Side-chain swaps in a nanobody against phosphoribosyl-ATP pyrophosphohydrolase

Target, from Actinomadura soli phosphoribosyl-ATP pyrophosphohydrolase: MDDETPPAGMFDEALALVRDFHAAKQLLISDCPAVPESKREVERLAGDIEQEAAEVAEAIRLGDIEKSAREICDLLYITFGAAISLGLPLDRLFARVHESNMTKESVAPVEGVSQKPHKGRRFREPVLADILAPSQRP

Starting nanobody (VHH): QVQLQESGGGLVQAGGSLRLSCAGSGRTDIIVSMAWFRQAPGKEREFVSSILWRSGITVYRDSVKGRFTIARDNAANAVYLQMNSLKPEDTAVYYCAARGGGGSTIYWGQGTQVTVSS

Folding the sequences together gives this model.
């Protein structure tokens, strides 16, 4: 019985916009979590992300704030697109990843440089499997 | 949860205009965007246009861009599709859709027939 309204998602407008872009441009949309059977579709999805991530990194290294802003938005856009193509409920998955990240331990800056938090003794991996499979009750 | 009712369909000559309306009721507080889709006999349902509820950003299918205009009335929980320069290939049942919270949830109306004669 699916009589409950889903809660508002943190990416609702962004996902709606990118989903409609996929519909308008006849790009892949999936209704449930699945990797495409087409090898070409898989390589396109993966390749688009790799290319854009490299462009973001390059813009940051060059110190170009305007290009960095543009490339970061492009990366967000295509990763939202990948989630739509893979049928991922990204809002719920992201919340679980956040909960996991908050179990990492802080690392003090070194000479003014931020340090990536690390997985300490209390670190817990994100639990995603229940979100990726349909509810089995009832 | 969200109930949608389309109106404004009908028969019109090529080159003419129609304005479709869609009124929402029920849990309208969850609406993220509203959209129009259409389905011609023997074809898959296809996206026509959408509008984000808060920001008003619009998306159009290429074949209708410049001829169709989507608009919203947040207070009335309504969306409209102004269809100008209609062509016989625009003939279809037009469906209103609303996207709710929780990702890809879509609520559909019952559809309204648009027939464009040459």
């Amino acid at each position: 019985m699916d009589d409950e309204t889903p809660p508002a998602g943190m990416f609702d407008e962004a996902l709606a916009l990118v989903r409609d872009f996929h519909a308008a441009k006849q790009l892949l949309i999936s209704d449930c979590p699945a990797v495409p059977e087409s090898k070409r579709e898989v390589e396109r999805l993966a390749g688009d992300i790799e290319q854009e991530a490299a462009e973001v990194a390059e813009a940051i290294r060059l110190g170009d704030i305007e290009k960095s802003a543009r490339e970061i938005c492009d990366l967000l856009y295509i990763t939202f697109g990948a989630a739509i193509s893979l049928g991922l409920p990204l809002d719920r998955l992201f919340a679980r990843v956040h909960e996991s990240n908050m179990t990492k331990e802080s690392v003090a800056p070194v000479e003014g440089v931020s340090q990536k938090p690390h997985k300490g003794r209390r670190f817990r991996e994100p639990v995603l499997a229940d979100i990726l499979a349909p509810s089995q009750r009832p | 949860q969200v109930q949608l009712q389309e109106s404004g369909g009908g028969l019109v000559q090529a080159g003419g205009s129609l304005r479709l309306s869609c009124a929402g009721s029920g849990r309208t507080d969850i609406i993220v965007s509203m959209a129009w889709f259409r389905q011609a006999p023997g074809k898959e349902r296809e996206f026509v246009s959408s509008i984000l509820w808060r920001s008003g950003i619009t998306v159009y299918r290429d074949s209708v861009k410049g001829r169709f205009t989507i608009a919203r009335d947040n207070a009335a929980n309504a969306v409209y599709l102004q269809m100008n320069s209609l062509k016989p290939e625009d003939t279809a049942v037009y469906y209103c859709a609303a996207r709710g919270g929780g990702g890809s949830t879509i609520y559909w109306g019952q559809g309204t027939q648009v027939t464009v004669s040459s």

The site centres on a target helix running from D12 to K25, with the N-terminal loop, the stretch from P89 to R92 and the C-terminal tail nearby. At the start, the binder's V32, F47, L52, I57 and V59 lie along this helix, while its R54, R99 and D62 form salt bridges with target E13, D20 and K25, respectively. Numbering is sequential along each chain and follows no antibody scheme.

All structures and binding outcomes here come from computation, not measurement. Each mutant is built from the best design so far, called the reference, and compared with it.

Q: Do I30T and S104R bring about stronger binding than that of the starting design?

A: Yes, stronger binding is predicted, and both swaps enter the reference. In CDR1, I30 grazes target T5, whereas T30 has no lasting contact. In CDR3, R104 only brushes target R19, as the serine does. Some contacts elsewhere disappear, including the packing of binder R27 against target T5, so the contacts do not explain the gain.

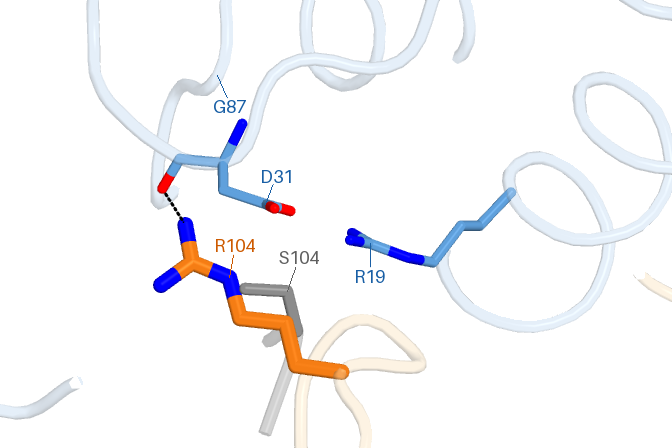
S104R near target R19, D31 and G87, with the old side chain gray, the new one orange and target residues blue. The close-ups each come from a single predicted structure, whose polar contacts are dashed; the description keeps to bonds found in a majority of the models.

Q: What happens to binding if we go with R54P and R104T?

A: Predicted binding gets far weaker, and the reference stands. No reliable pose emerges. Proline cannot replace the salt bridge from binder R54 to target E13 and may distort CDR2, while the arginine at 104 has only a faint contact with target R19 to lose. R54P is the likelier cause, though it is not tested alone.

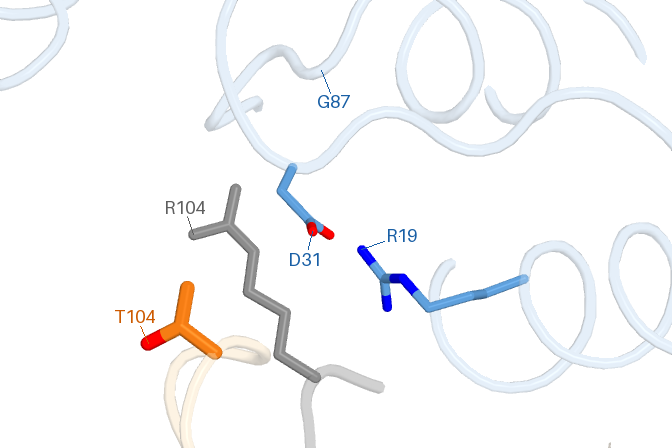
R104T with target R19, D31 and G87.

Q: Does S50G leave the binder's affinity intact?

A: No, computed affinity drops sharply, and the swap is discarded. S50 in CDR2 hydrogen-bonds to target D20, which glycine hardly reaches. Binder V32 also loses touch with target E13, and new contacts elsewhere do not compensate. The small hydroxyl appears to be an important partner for the D20 carboxylate.

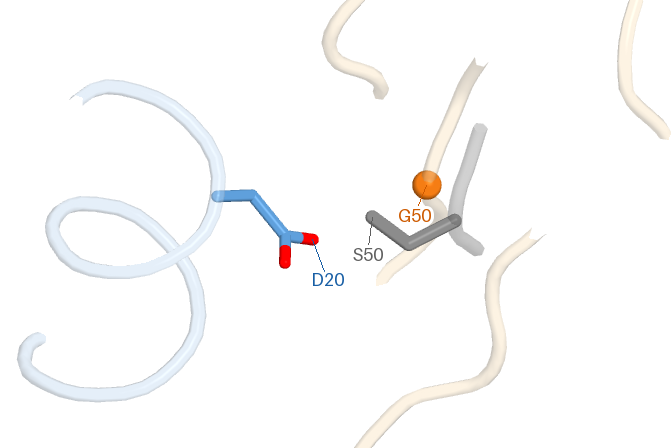
S50G beside target D20.

Q: Hypothetically, would S55T make this binder worse at binding the target or better?

A: Better, by prediction, and T55 joins the reference. Serine and threonine at this CDR2 position both just skim target E13. The visible change is elsewhere: binder R104 now rests against target D31 and forms a salt bridge with it. The branched threonine may subtly alter how the loops sit, but that is an inference.

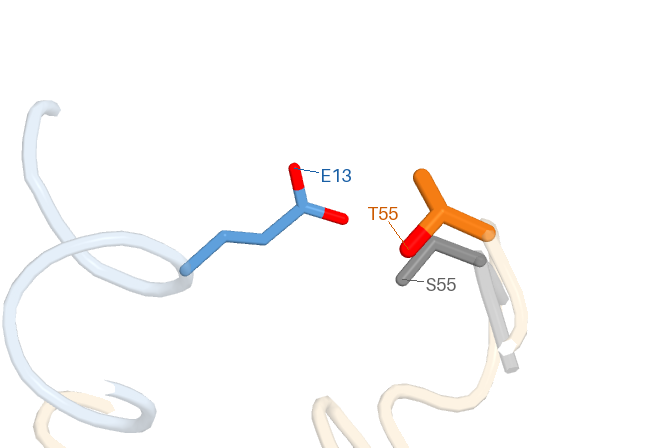
S55T beside target E13.

Q: Would G102Y tighten or loosen the grip on the target?

A: Likely neither: predicted binding is about the same, so glycine stays. G102 in CDR3 lightly touches target D12, L15, A16 and R19. Tyrosine lies against target L15, P89 and P138 and hydrogen-bonds to the backbone of L90 and D91, while its own backbone bonds to R19. Meanwhile, binder R104 loses its packing against target D31 and approaches the positive target R137, which may cancel the benefit.

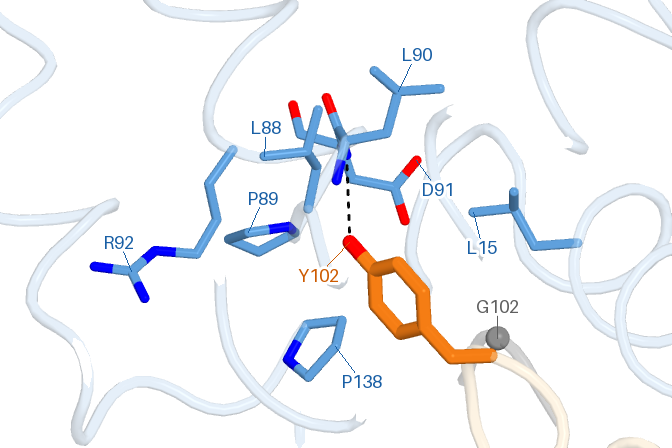
G102Y among target L15, P89, L90, D91 and P138.

Q: Do V32K and G102D bring about stronger binding than that of the reference?

A: No, modelled binding weakens greatly, and neither swap is kept. The mutant cannot be placed on the target with confidence. In the reference, V32 of CDR1 fits against target D12 and E13, and G102 is also near D12. Lysine may be too long despite its favorable charge, or aspartate may be repelled by D12.

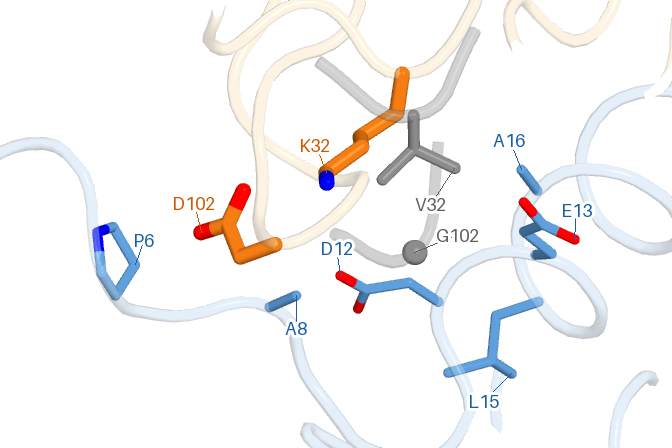
V32K and G102D with target D12, E13, L15 and A16.

Q: Do L52I and R104Y leave affinity intact?

A: Yes, predicted affinity is essentially intact, and the reference is unchanged. Isoleucine at 52 in CDR2 covers target E13 and L17 just as leucine does. Tyrosine at 104 gives up the salt bridge to target D31, but replaces a like-charge encounter with target R19 by packing and a hydrogen bond. The trade appears roughly even.

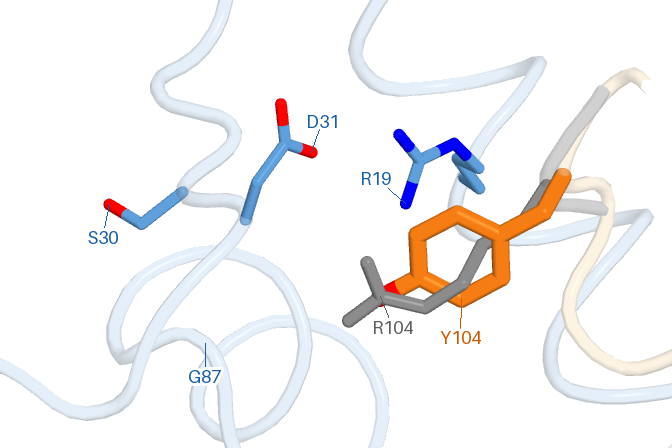
R104Y near target R19, S30, D31 and G87.

Q: What happens to binding with V32A and R54H?

A: It is predicted to get much weaker, and both swaps are dropped. There is no dependable pose to inspect. Alanine offers less surface to target D12 and E13 than valine does, and a mostly neutral histidine is a poor substitute in arginine's salt bridge to E13. Either loss, or both, could be responsible.

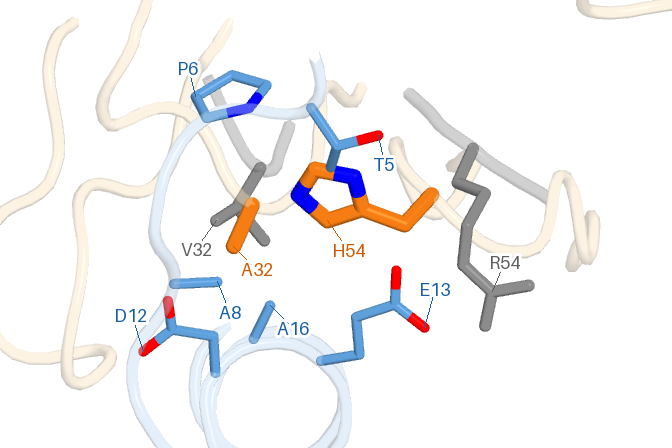
V32A and R54H with target D12, E13 and A16.

Q: Hypothetically, would G102R and T105I make this binder worse or better?

A: Better, as computed, and the pair is carried forward. Where glycine makes only glancing contact, R102 lies against target L15, P89, D91 and P138, forms a salt bridge with D91, and hydrogen-bonds through its backbone to D12 and R19. Binder R99 also settles against target A16, R19 and D20, although binder R104 loses contacts with target D31.

Tyrosine reaches the same patch without a gain, so the charge pairing plausibly matters. Binder position 105 has no persistent contact before or after, but an indirect contribution cannot be excluded.

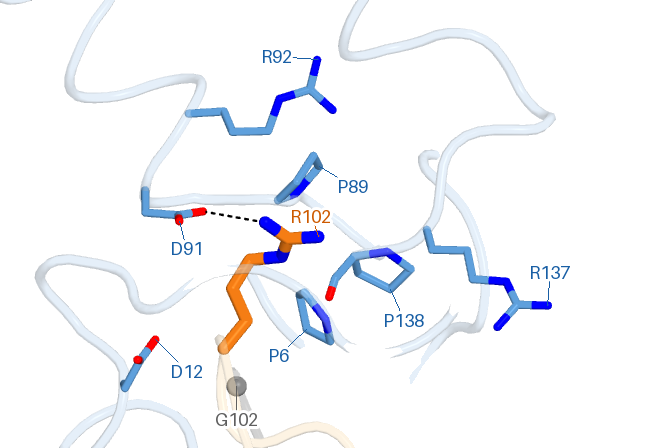
G102R among target D12, P89, D91 and P138.

Q: Would V59F tighten or loosen the grip?

A: Loosen it greatly, the prediction says, so valine stays. V59 in CDR2 sits against target D20, whereas phenylalanine meets target L17 and the whole binder shifts. Framework residue F47 loses its hold on target D20, A23 and A24. The ring probably cannot fit without displacing this neighboring patch.

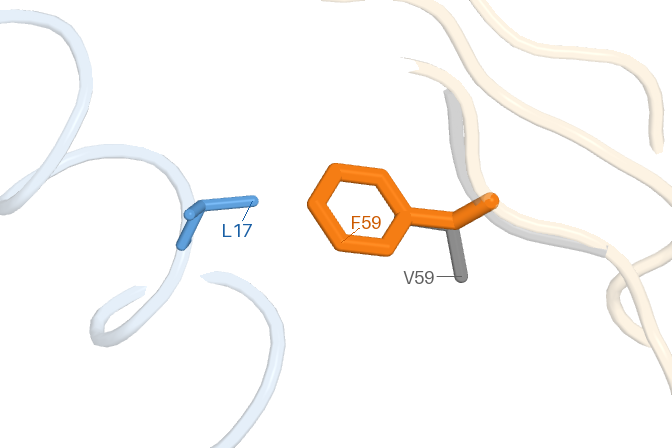
V59F near target L17, with the old binder laid onto the new pose.

Q: Do V32E and I106Y give stronger binding than the reference?

A: No, expected binding is far weaker, and the mutant is set aside. E32 puts a negative charge beside target D12 and lacks valine's contact with E13, while binder R99 loses its packing along the helix. Y106 in CDR3 leans on target P6, which isoleucine only grazes. Repulsion at position 32 is a reasonable suspect, though the swaps are not separated.

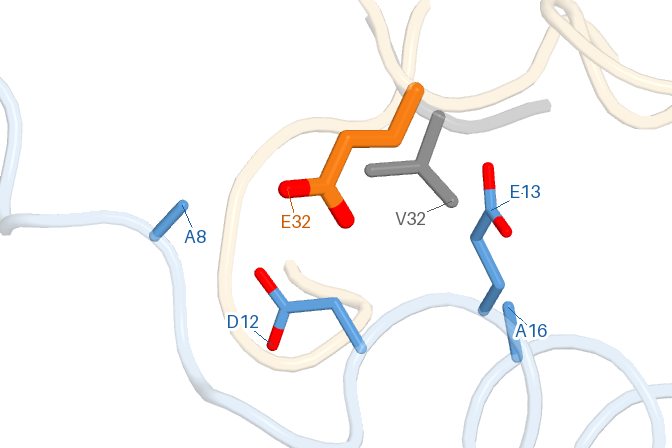
V32E near target A8, D12, E13 and A16.

Q: What happens to binding if we go with L52R?

A: It gets far weaker in the prediction, with no trustworthy pose, and leucine remains. L52 lies across target E13 and L17. Arginine could in principle pair with E13, but it would also bring a long, charged chain against the nonpolar L17. Given the tolerated isoleucine mutant, this position seems to suit a medium-sized hydrophobic residue.

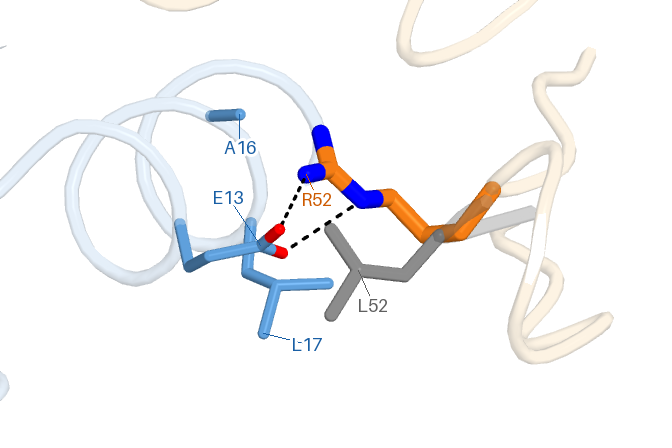
L52R with target E13, A16 and L17.

Q: Do R99N and R104Y leave affinity intact?

A: No, modelled affinity falls steeply, and the reference holds. N99 in CDR3 hydrogen-bonds to target R19 and D20 but cannot keep arginine's salt bridge to D20. Position 104 moves from target R137 and P138 to L15, R19, I84, G87 and L88. The binder changes pose, pulling its F47 off target A23 and A24 and breaking the bond from its S50 to target D20. The new contacts apparently cannot repay these central losses.

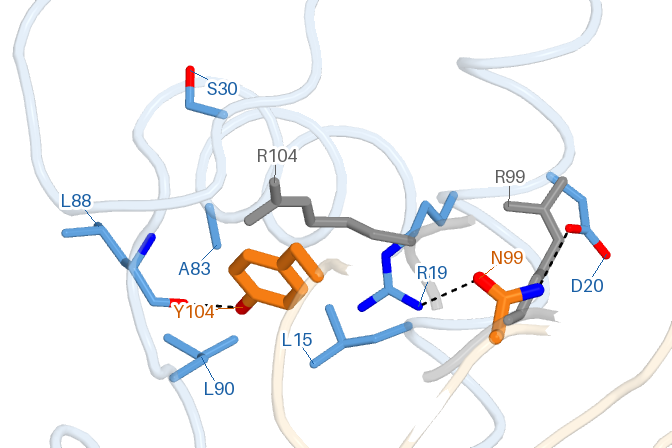
R99N and R104Y near target L15, R19, D20 and L88, with the old binder laid onto the new pose.

Q: Hypothetically, would V59P and I106A make binding worse or better?

A: Much worse, by computation, and neither is retained. P59 exchanges valine's contact with target D20 for L17, and A106 loses a faint touch on target T5 and P6. The CDR2 backbone gains hydrogen bonds to target E13, yet binder F47 comes away from target A23 and A24. The resemblance to V59F points toward position 59 without proving it.

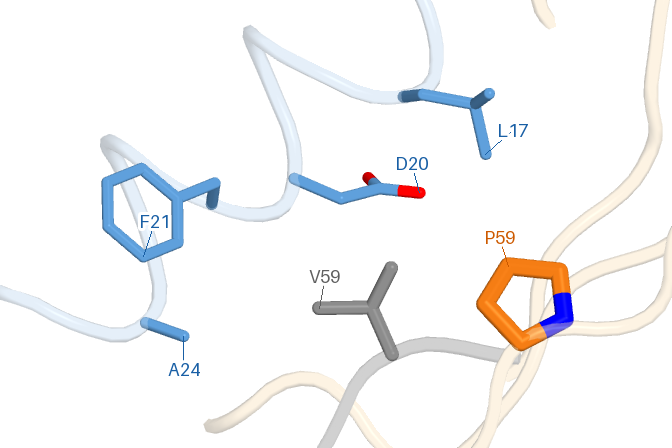
V59P near target L17, D20, F21 and A24.

Q: Would R99Y tighten or loosen the grip?

A: Loosen it, as predicted here, so arginine stays. Tyrosine still rests on target R19 and D20, but offers D20 a hydrogen bond in place of a salt bridge. Binder R102 also loses contacts with target L15, R19 and P89. A positive charge at 99 seems worth having even beside the positive R19.

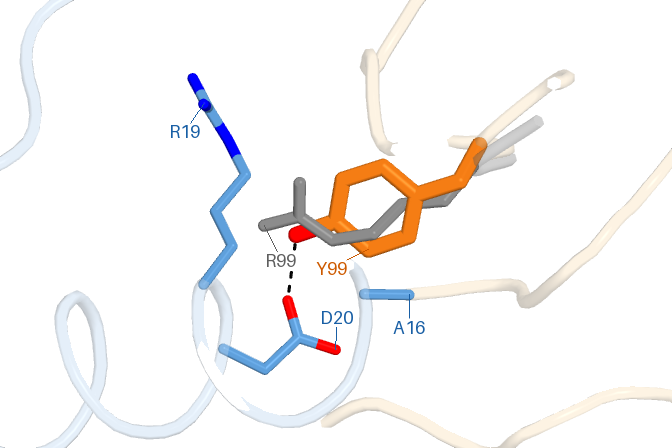
R99Y beside target A16, R19 and D20.

Q: Do S33D and R104E bring about stronger binding?

A: No, predicted binding weakens severely, and both are left behind. S33 in CDR1 sits at the fringe of target A16 and D20, and aspartate there confronts D20 with a like charge. E104 makes no stable contact, although the arginine it replaces lies against the positive target R137. The pose moves and binder R99 loses its packing, possibly because of repulsion at D20.

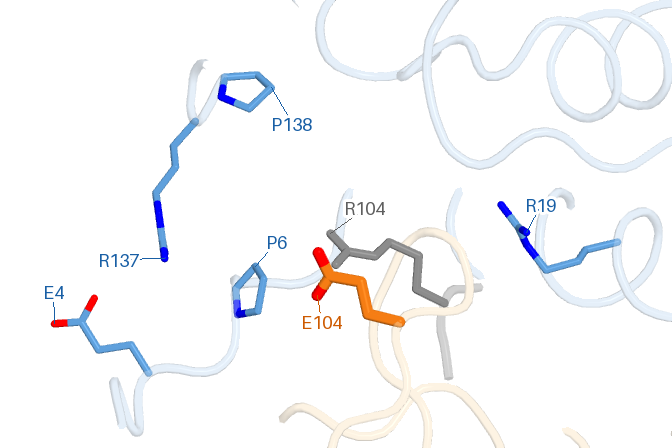
R104E with target R19, R137 and P138.

Q: What happens to binding with R54M and R99Y?

A: Computed binding gets far weaker, no convincing pose is found, and the reference stands. The swaps remove the charges that pair with target E13 and D20. R99Y alone does less harm to the same reference, so R54M appears to add to the damage, presumably because methionine cannot form a salt bridge.

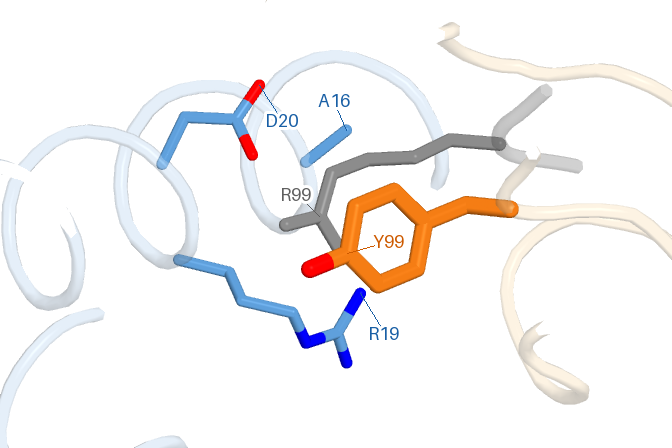
R99Y, one swap of this pair, with target A16, R19 and D20.

Q: Do V32Y and R104Y leave affinity intact?

A: No, predicted affinity drops a long way, and the mutant is not kept. Y32 contacts target D12 and A16 instead of D12 and E13, while Y104 leaves target R137 and P138 and scarcely reaches R19. The binder shifts, and its R99 lifts off target A16 and R19. Since R104Y is tolerated alongside L52I in an earlier reference, bulk at 32 is the likelier problem.

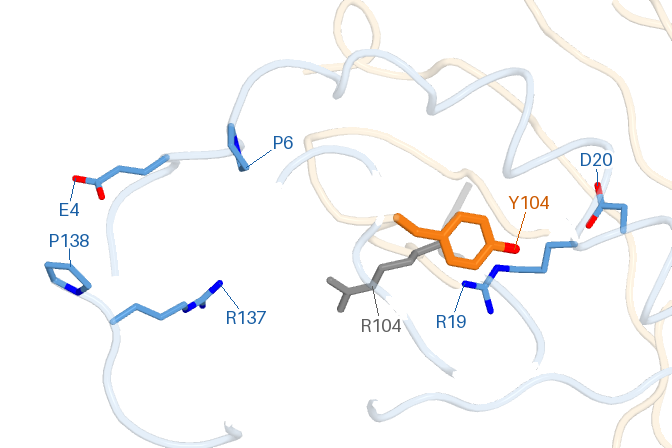
R104Y with target R19, D20, R137 and P138.

The best design carries I30T, S55T, G102R, S104R and T105I. It is predicted to bind far better than the start, with a confidently modelled interface.

Final sequence: QVQLQESGGGLVQAGGSLRLSCAGSGRTDTIVSMAWFRQAPGKEREFVSSILWRTGITVYRDSVKGRFTIARDNAANAVYLQMNSLKPEDTAVYYCAARGGRGRIIYWGQGTQVTVSS

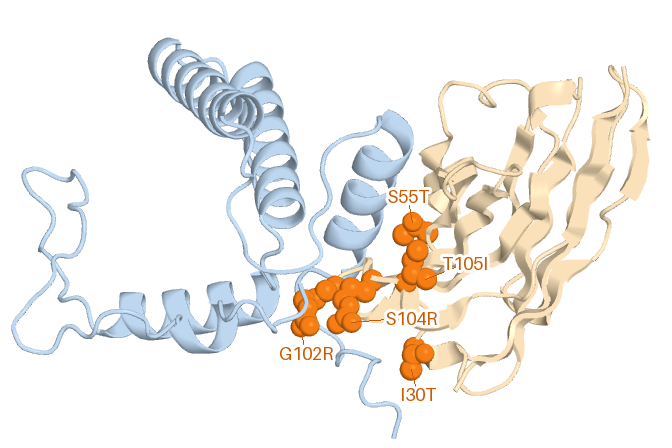
The final complex, with the target pale blue, the binder pale orange and side chains that differ from the start as orange spheres.

Against this target, the predictions favor a binder that gives the acidic residues partners: arginine at 54 for target E13, arginine at 99 and a serine hydroxyl at 50 for target D20, and arginine at 102 for target D91, though that last gain comes in a paired swap. Between these they favor modest hydrophobic side chains, with valine at 32 and 59 and leucine or perhaps isoleucine at 52. The best model also keeps binder I57 against target L17, binder F47 against target D20, A23 and A24, and binder D62 paired with target K25. Position 104 changes partners readily and looks less decisive.

The predictions disfavor removing the partners of target D20, putting arginine at 52, or putting a ring at 59. Paired swaps also suggest keeping the charge at 54, keeping position 32 close to valine in size, and avoiding acidic side chains near target D12 or D20. Extra contacts at the edge of the site are not expected to help if they unseat the binder from the central helix.